Scientist: An exposed methionine sits on a strand of this site, next to a lysine. The target is NirD, the small subunit of nitrite reductase from Paenibacillaceae: MEQYIVGQISEFPERRGKIFKMGELELAMFKLSDGTVKAVENSCPHKQGKLSEGIVCDGHVYCPLHDWKINLTNGLVQDPDEGCVKTYEVTVESNGNVVLHIDASRLKVS

The starting antibody Fv, numbered sequentially along each chain, is: VH: QVQLQESGPGLVAPSQSLSITCTVSGFSLTRYIMNWVRQPPGKGLEWLGMILSSGGTLYNSALKSRLSISKDNSKSQVFLKMNSLHTDDTARYYCARMTPFGEAYWGQGTTLTVSS VL: DIVLTQSPASLSASVGETVTITCRASGNISELDAWYQQKQGKSPQLLVYSTDFLADGVPSRFSGSGSGTQYSLKINSLQPEDFGSYYCQHQDKAHITFGGGTKLEIK

Predicted complex (target, then binder):
Amino acid sequence: MEQYIVGQISEFPERRGKIFKMGELELAMFKLSDGTVKAVENSCPHKQGKLSEGIVCDGHVYCPLHDWKINLTNGLVQDPDEGCVKTYEVTVESNGNVVLHIDASRLKVS
Amino acid sequence: QVQLQESGPGLVAPSQSLSITCTVSGFSLTRYIMNWVRQPPGKGLEWLGMILSSGGTLYNSALKSRLSISKDNSKSQVFLKMNSLHTDDTARYYCARMTPFGEAYWGQGTTLTVSS
Amino acid sequence: DIVLTQSPASLSASVGETVTITCRASGNISELDAWYQQKQGKSPQLLVYSTDFLADGVPSRFSGSGSGTQYSLKINSLQPEDFGSYYCQHQDKAHITFGGGTKLEIK
């Protein structure tokens, strides 16, 4: 697992999730009310809505296209819908650094 | 404090190779992605490539066959090598630490002139 | 690959005017990653990230906006220090692309 500092917690967008892009990867990252950051693929399983534009409530994101409810901790789409998105580990250090933990093979770089 | 400084040969003949060094301080290359960008005189910015904290690389597809980016974490140095130079490669070359989260640190750049 | 087309290529304006610089992407993108300012003889400096968020220390007279293929940087009440060149930037899955730039000159 590699670590990547993607920025500072103070730089998180207040109105939507923050997008991280590298190689073939595009993630939506969300600052939750408890101060944690969750990261999921930035594509809803239903018709590929951009989850970074979704509304976040109670640890879930709602896809902007059809309001599919997705649990940000485990990536599962909630009933009555089905599906999942890949989740990624993010930590916030005491100095405010937001750190993405990812296998470098997932970035598809030379 | 974060600092980046490029150094290179200044003047190089066509068909030869370029080697530029970016020396950084105030942060570790083991945790940051580093970019190379160039700017021909009077023209815009052109991204050349990046090196991940892991050492993996991604290049501008138009230049990929001539580019090599590497680093030495212990020396806090990032290297850009470009082969088969032509006069169109005349530009100011920058290294930069850029994140999508509102941070960008650029060196002052170093000028390369490719001329016979 | 996504191509960014900036307009206008150059612009003359007076102190106190409001100007808008545009950046058009060749295809839909989720967001515009950055706007940079470059003063003559200096390195680029980040102004706006993620379409509409100001970088630290950037005056509130700067604002970014847009979606899909159309993005803008607006500068209200121009100041003498705002003259220079402006570049939009996007990262797709494969690489980083800059717009061609807009030179903002004093009238």

Colleague: Those are target Met22 and Lys21. Every structure and outcome here is an in silico prediction, not a measurement.

Scientist: What about leucine in place of VH Tyr32 and tryptophan in place of VL Ser50?

Colleague: The variant ranks far worse than the start, with no reliable pose. Tyr32 in CDR-H1 lay against target Ile5, and Ser50 in CDR-L2 hydrogen-bonded to target Arg16 and Lys18. Tryptophan may crowd that polar spot.

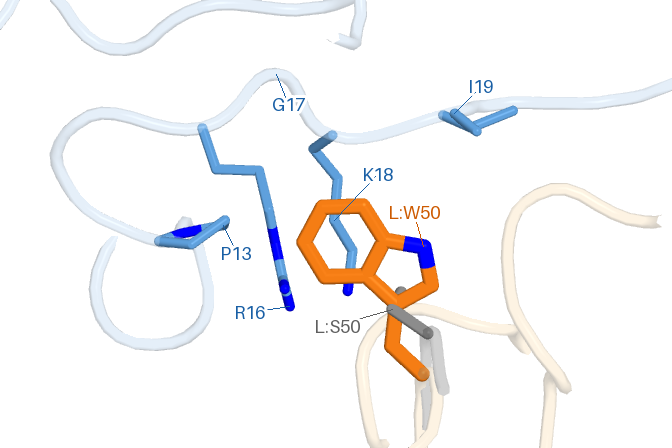
Tryptophan in place of VL Ser50 near target Arg16 and Lys18, with the old side chain gray, the new orange and the target blue. Only one of the repeated predictions is pictured each time, with dashes for its possible hydrogen bonds; only those that persist from model to model count as bonds in the text.

Scientist: Arginine in place of both VH Ser54 and VL Lys93?

Colleague: Predicted affinity falls sharply, and the placement becomes uncertain. Ser54 in CDR-H2 touched target Glu2, while Lys93 in CDR-L3 bonded backbone to backbone with target Gly23. Those contacts don't explain the drop.

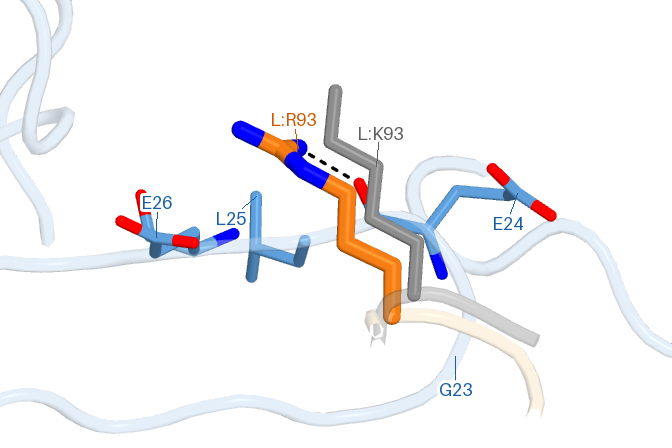
Arginine in place of VL Lys93, near target Gly23 and Glu24.

Scientist: Isoleucine in place of VH Thr30 and tryptophan in place of VH Leu58?

Colleague: This scores above the start and becomes the best design so far. Either residue at VH 30 only grazes target Gln3. In CDR-H2, Leu58 hardly reached target Val109, whereas tryptophan covers it and Gly23. The broad ring plausibly helps, though neither substitution is isolated.

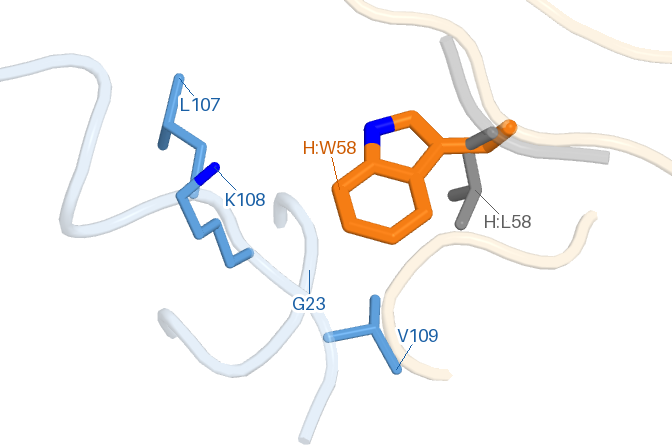
Tryptophan in place of VH Leu58, near target Gly23 and Val109.

Scientist: Alanine in place of VL Asp33 and phenylalanine in place of VL Tyr49?

Colleague: It ranks far worse, without a dependable pose. Asp33 in CDR-L1 formed a salt bridge with target Lys21, and framework Tyr49 hydrogen-bonded to target Glu11's backbone. Both substitutions remove polar groups, so either could be responsible.

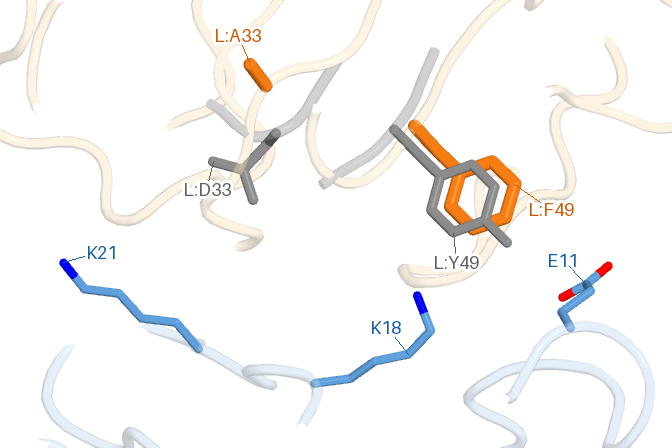
Alanine in place of VL Asp33 and phenylalanine in place of VL Tyr49, near target Lys21 and Glu11.

Scientist: Phenylalanine in place of both VH Leu52 and VH Pro100?

Colleague: Predicted affinity decreases. In CDR-H2, Phe52 keeps target Met22 but trades Tyr4 and Leu107 for Val109. In CDR-H3, Phe100 keeps target Phe20 and leaves Val6 for Lys18 and Lys21. VH Ser53 loses its bond to target Gln3, suggesting that the rings displace their neighbors.

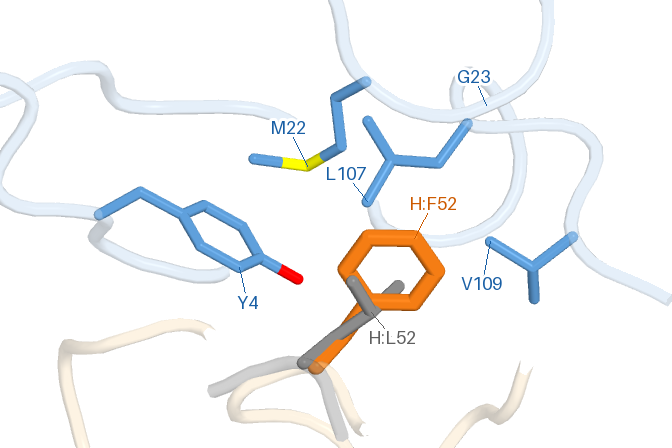
Phenylalanine in place of VH Leu52, near target Tyr4 and Met22.

Scientist: Phenylalanine in place of VH Leu52 again, with aspartate in place of VL Phe53?

Colleague: That scores far below the best design so far. Phe52 touches only target Met22. In CDR-L2, aspartate forms salt bridges with target Arg16 and Lys18, but gives up the ring's packing on them and Pro13. Exposed charge pairs may not repay lost packing.

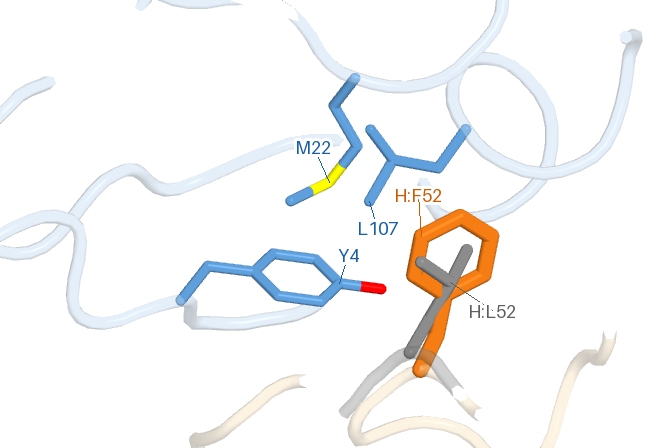
Phenylalanine in place of VH Leu52, near target Tyr4, Met22 and Leu107.

Scientist: Alanine in place of VH Ser53 and glycine in place of VH Ser54?

Colleague: Predicted affinity rises, and both carry forward. Alanine still meets target Tyr4 but loses serine's bond to target Gln3, and glycine barely brushes target Glu2. Lost contacts don't explain a gain; perhaps the trimmed CDR-H2 fits the strand more easily.

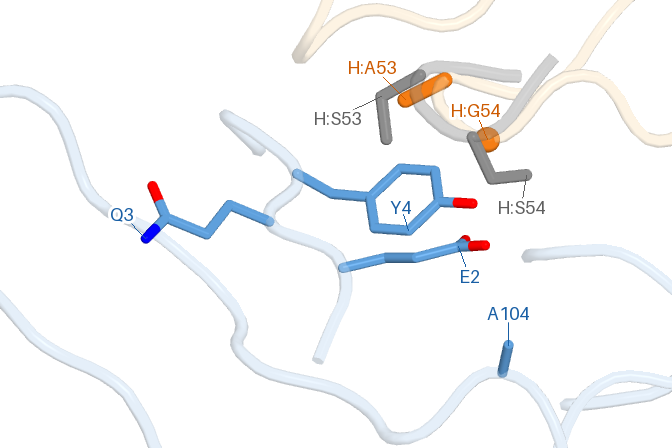
Alanine in place of VH Ser53 and glycine in place of VH Ser54, near target Glu2, Gln3 and Tyr4.

Scientist: Arginine in place of VL Ser30 and tyrosine in place of VL Lys93?

Colleague: The variant ranks far worse. Ser30 in CDR-L1 made little contact; arginine pairs with target Glu26 but approaches target Lys50, a like charge. Tyr93 touches target Gly23 and Glu24, without lysine's positive charge beside that acid. Either change in charge could hurt.

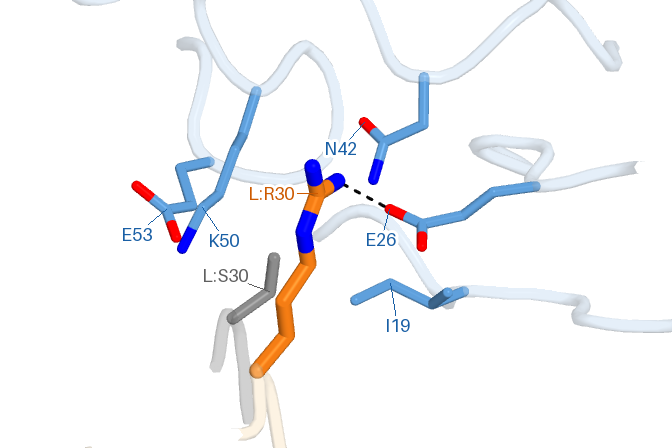
Arginine in place of VL Ser30, near target Glu26 and Lys50.

Scientist: Arginine in place of VH Gly54 and glutamine in place of VL Ser50?

Colleague: Predicted affinity decreases steeply, and no trustworthy pose emerges. Gly54 sat just off target Glu2 and Tyr4, and Ser50 bonded to target Arg16 and Lys18. Both positions may lack room, though neither is enlarged alone.

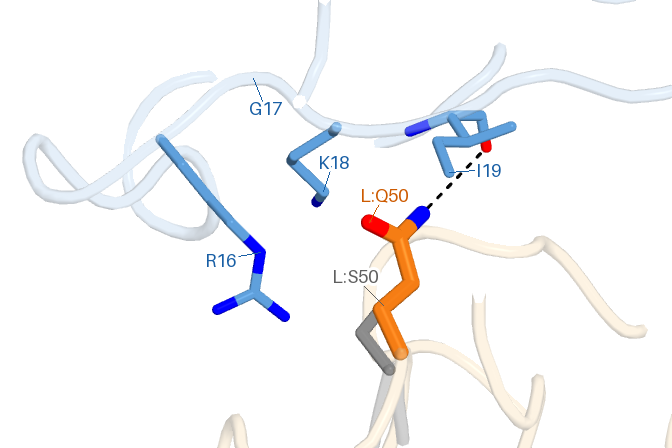
Glutamine in place of VL Ser50, near target Arg16 and Lys18.

Scientist: Tyrosine in place of VH Trp58 and phenylalanine in place of VL Asp52?

Colleague: It scores about level, so the best design so far stays. Tyrosine keeps target Gly23 but releases Glu24, Lys108 and Ser110, and CDR-L2 loses Asp52's salt bridge to target Arg16. Those contacts appear dispensable here.

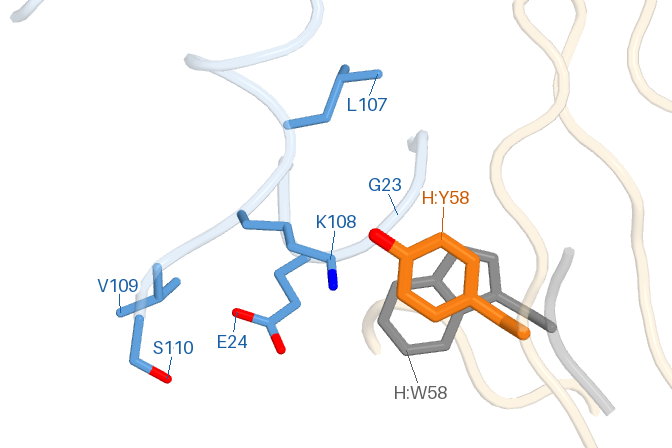
Tyrosine in place of VH Trp58, near target Gly23, Lys108 and Ser110.

Scientist: Arginine in place of VH Tyr32 and asparagine in place of VH Gly54?

Colleague: Predicted affinity falls a long way. Arg32 still meets target Ile5, and Asn54 gains a hydrogen bond to target Glu2, but VH Leu52 leaves target Tyr4 and VH Pro100 leaves target Phe20. Ile5 may prefer an aromatic partner, or asparagine may shift the loop.

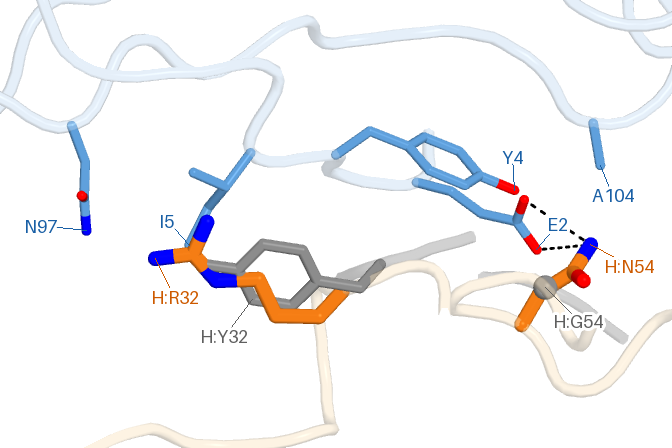
Arginine in place of VH Tyr32 and asparagine in place of VH Gly54, near target Ile5 and Glu2.

Scientist: Serine in place of VH Trp58 and threonine in place of VL Ala94?

Colleague: This ranks worse. Serine abandons nearly all the surface tryptophan covered. In CDR-L3, threonine exchanges alanine's backbone bond to target Gly23 for packing on target Met22 and Val109. Since tyrosine was tolerated at VH 58, a ring there may matter.

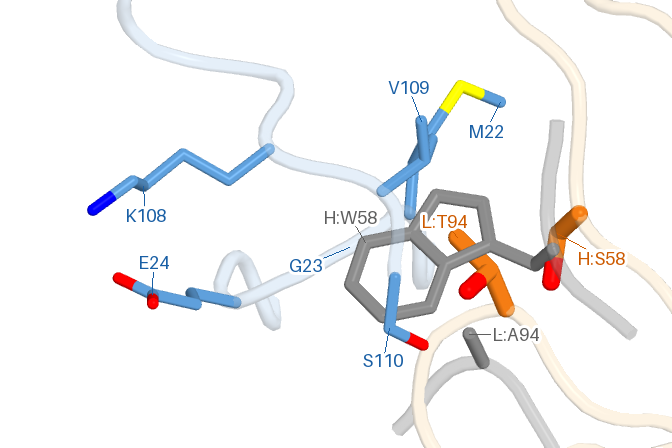
Serine in place of VH Trp58 and threonine in place of VL Ala94, near target Met22, Gly23 and Val109.

Scientist: Proline in place of VH Leu52 and leucine in place of VH Phe101?

Colleague: Predicted affinity is essentially unchanged, and neither is kept. Proline preserves contact with target Tyr4 and Met22. In CDR-H3, Leu101 still nestles against target Val6, Phe12 and Lys18, adding a backbone bond to Val6. That pocket seems to accept a nonaromatic hydrophobe.

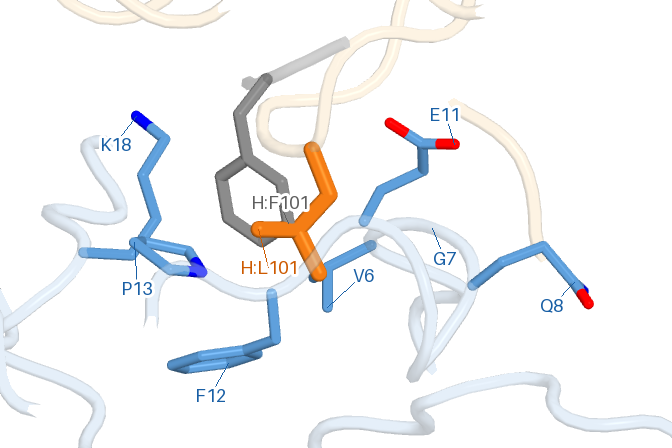
Leucine in place of VH Phe101, near target Val6, Phe12 and Lys18.

Scientist: Glycine in place of VH Leu52 and valine in place of VH Pro100?

Colleague: Predicted affinity increases, giving a new best design so far. Glycine nearly lets go of target Tyr4 and Met22, but the VH Ala53 and Gly54 backbones now bond to target Tyr4 and Glu2, and VH Trp58 reaches Met22. Valine adds target Ile19 to proline's Phe20 contact. Removing leucine may let CDR-H2 settle closer, though valine could share the credit.

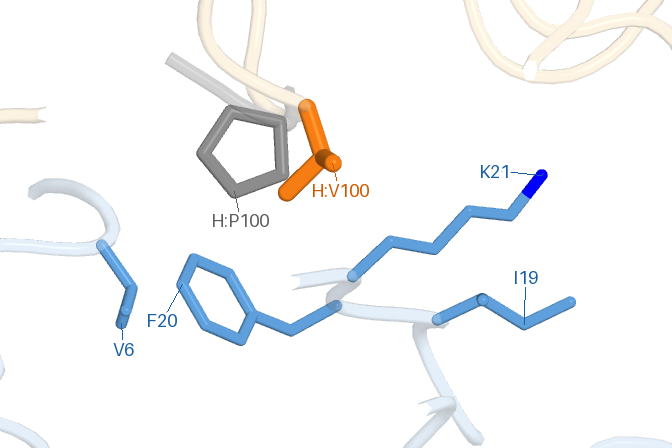
Valine in place of VH Pro100, near target Ile19 and Phe20.

Scientist: Threonine in place of VH Arg31 and arginine in place of VL Glu31?

Colleague: It scores far below the best design so far, with no credible pose. Arg31 in CDR-H1 lay along target Gln3 and Ile5 and paired with target Glu93, which threonine cannot do. Glu31 in CDR-L1 rested on target Ile19, and its charge is now reversed.

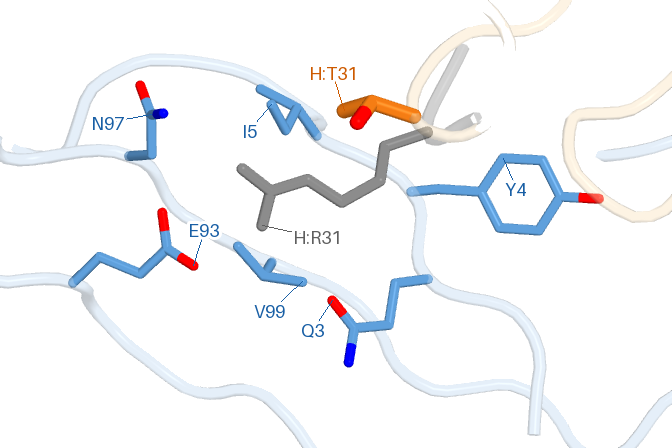
Threonine in place of VH Arg31, laid onto the earlier design's pose near target Ile5 and Glu93.

Scientist: Valine in place of VH Ala53, also with arginine in place of VL Glu31?

Colleague: This ranks far worse too. Valine touches target Glu2 and Tyr4, but the backbone bonds from VH 53 and 54 disappear. VL Arg31 pairs with target Glu53 yet crowds target Arg16. Repulsion could contribute in both variants carrying it.

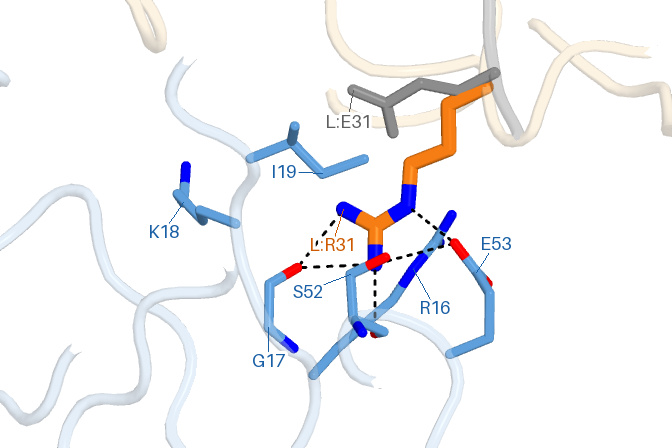
Arginine in place of VL Glu31, near target Arg16, Ile19 and Glu53.

Scientist: Which design comes out on top?

Colleague: The one carrying VH Ile30, Gly52, Ala53, Gly54, Trp58 and Val100, with VL unchanged. It ranks far better than the start, with a confidently predicted interface: VH: QVQLQESGPGLVAPSQSLSITCTVSGFSLIRYIMNWVRQPPGKGLEWLGMIGAGGGTWYNSALKSRLSISKDNSKSQVFLKMNSLHTDDTARYYCARMTVFGEAYWGQGTTLTVSS VL: DIVLTQSPASLSASVGETVTITCRASGNISELDAWYQQKQGKSPQLLVYSTDFLADGVPSRFSGSGSGTQYSLKINSLQPEDFGSYYCQHQDKAHITFGGGTKLEIK

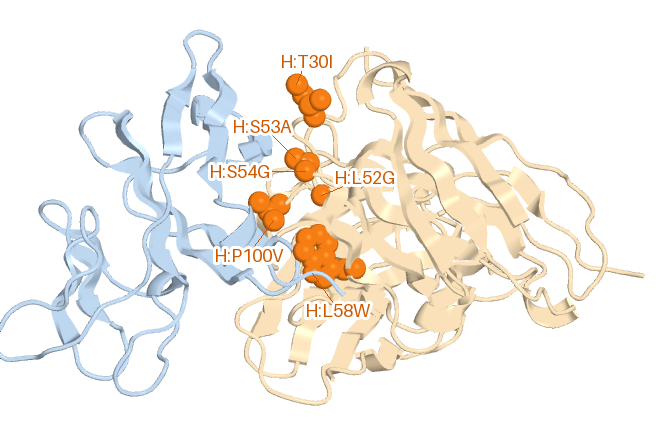
The final complex, with the target pale blue, the binder pale orange and side chains differing from the start as orange spheres.

Scientist: What does this target want from a binder?

Colleague: The predictions favor small residues at VH 52 to 54, letting the backbone meet target Glu2 and Tyr4; an aromatic at VH 58 over target Gly23 and the C-terminal tail; compact valine at VH 100 against target Ile19 and Phe20; and a hydrophobe at VH 101 by target Val6 and Phe12.

They also favor keeping VH Arg31 and Tyr32 along target Ile5, VL Asp33 opposite target Lys21, and VL Ser50 and Phe53 near target Arg16. With substitutions always paired, individual roles remain inferences. The changes to avoid appear to be bulk at VH 52 to 54 or VL 50, and arginine at VL 30 or 31, even when it gains a salt bridge.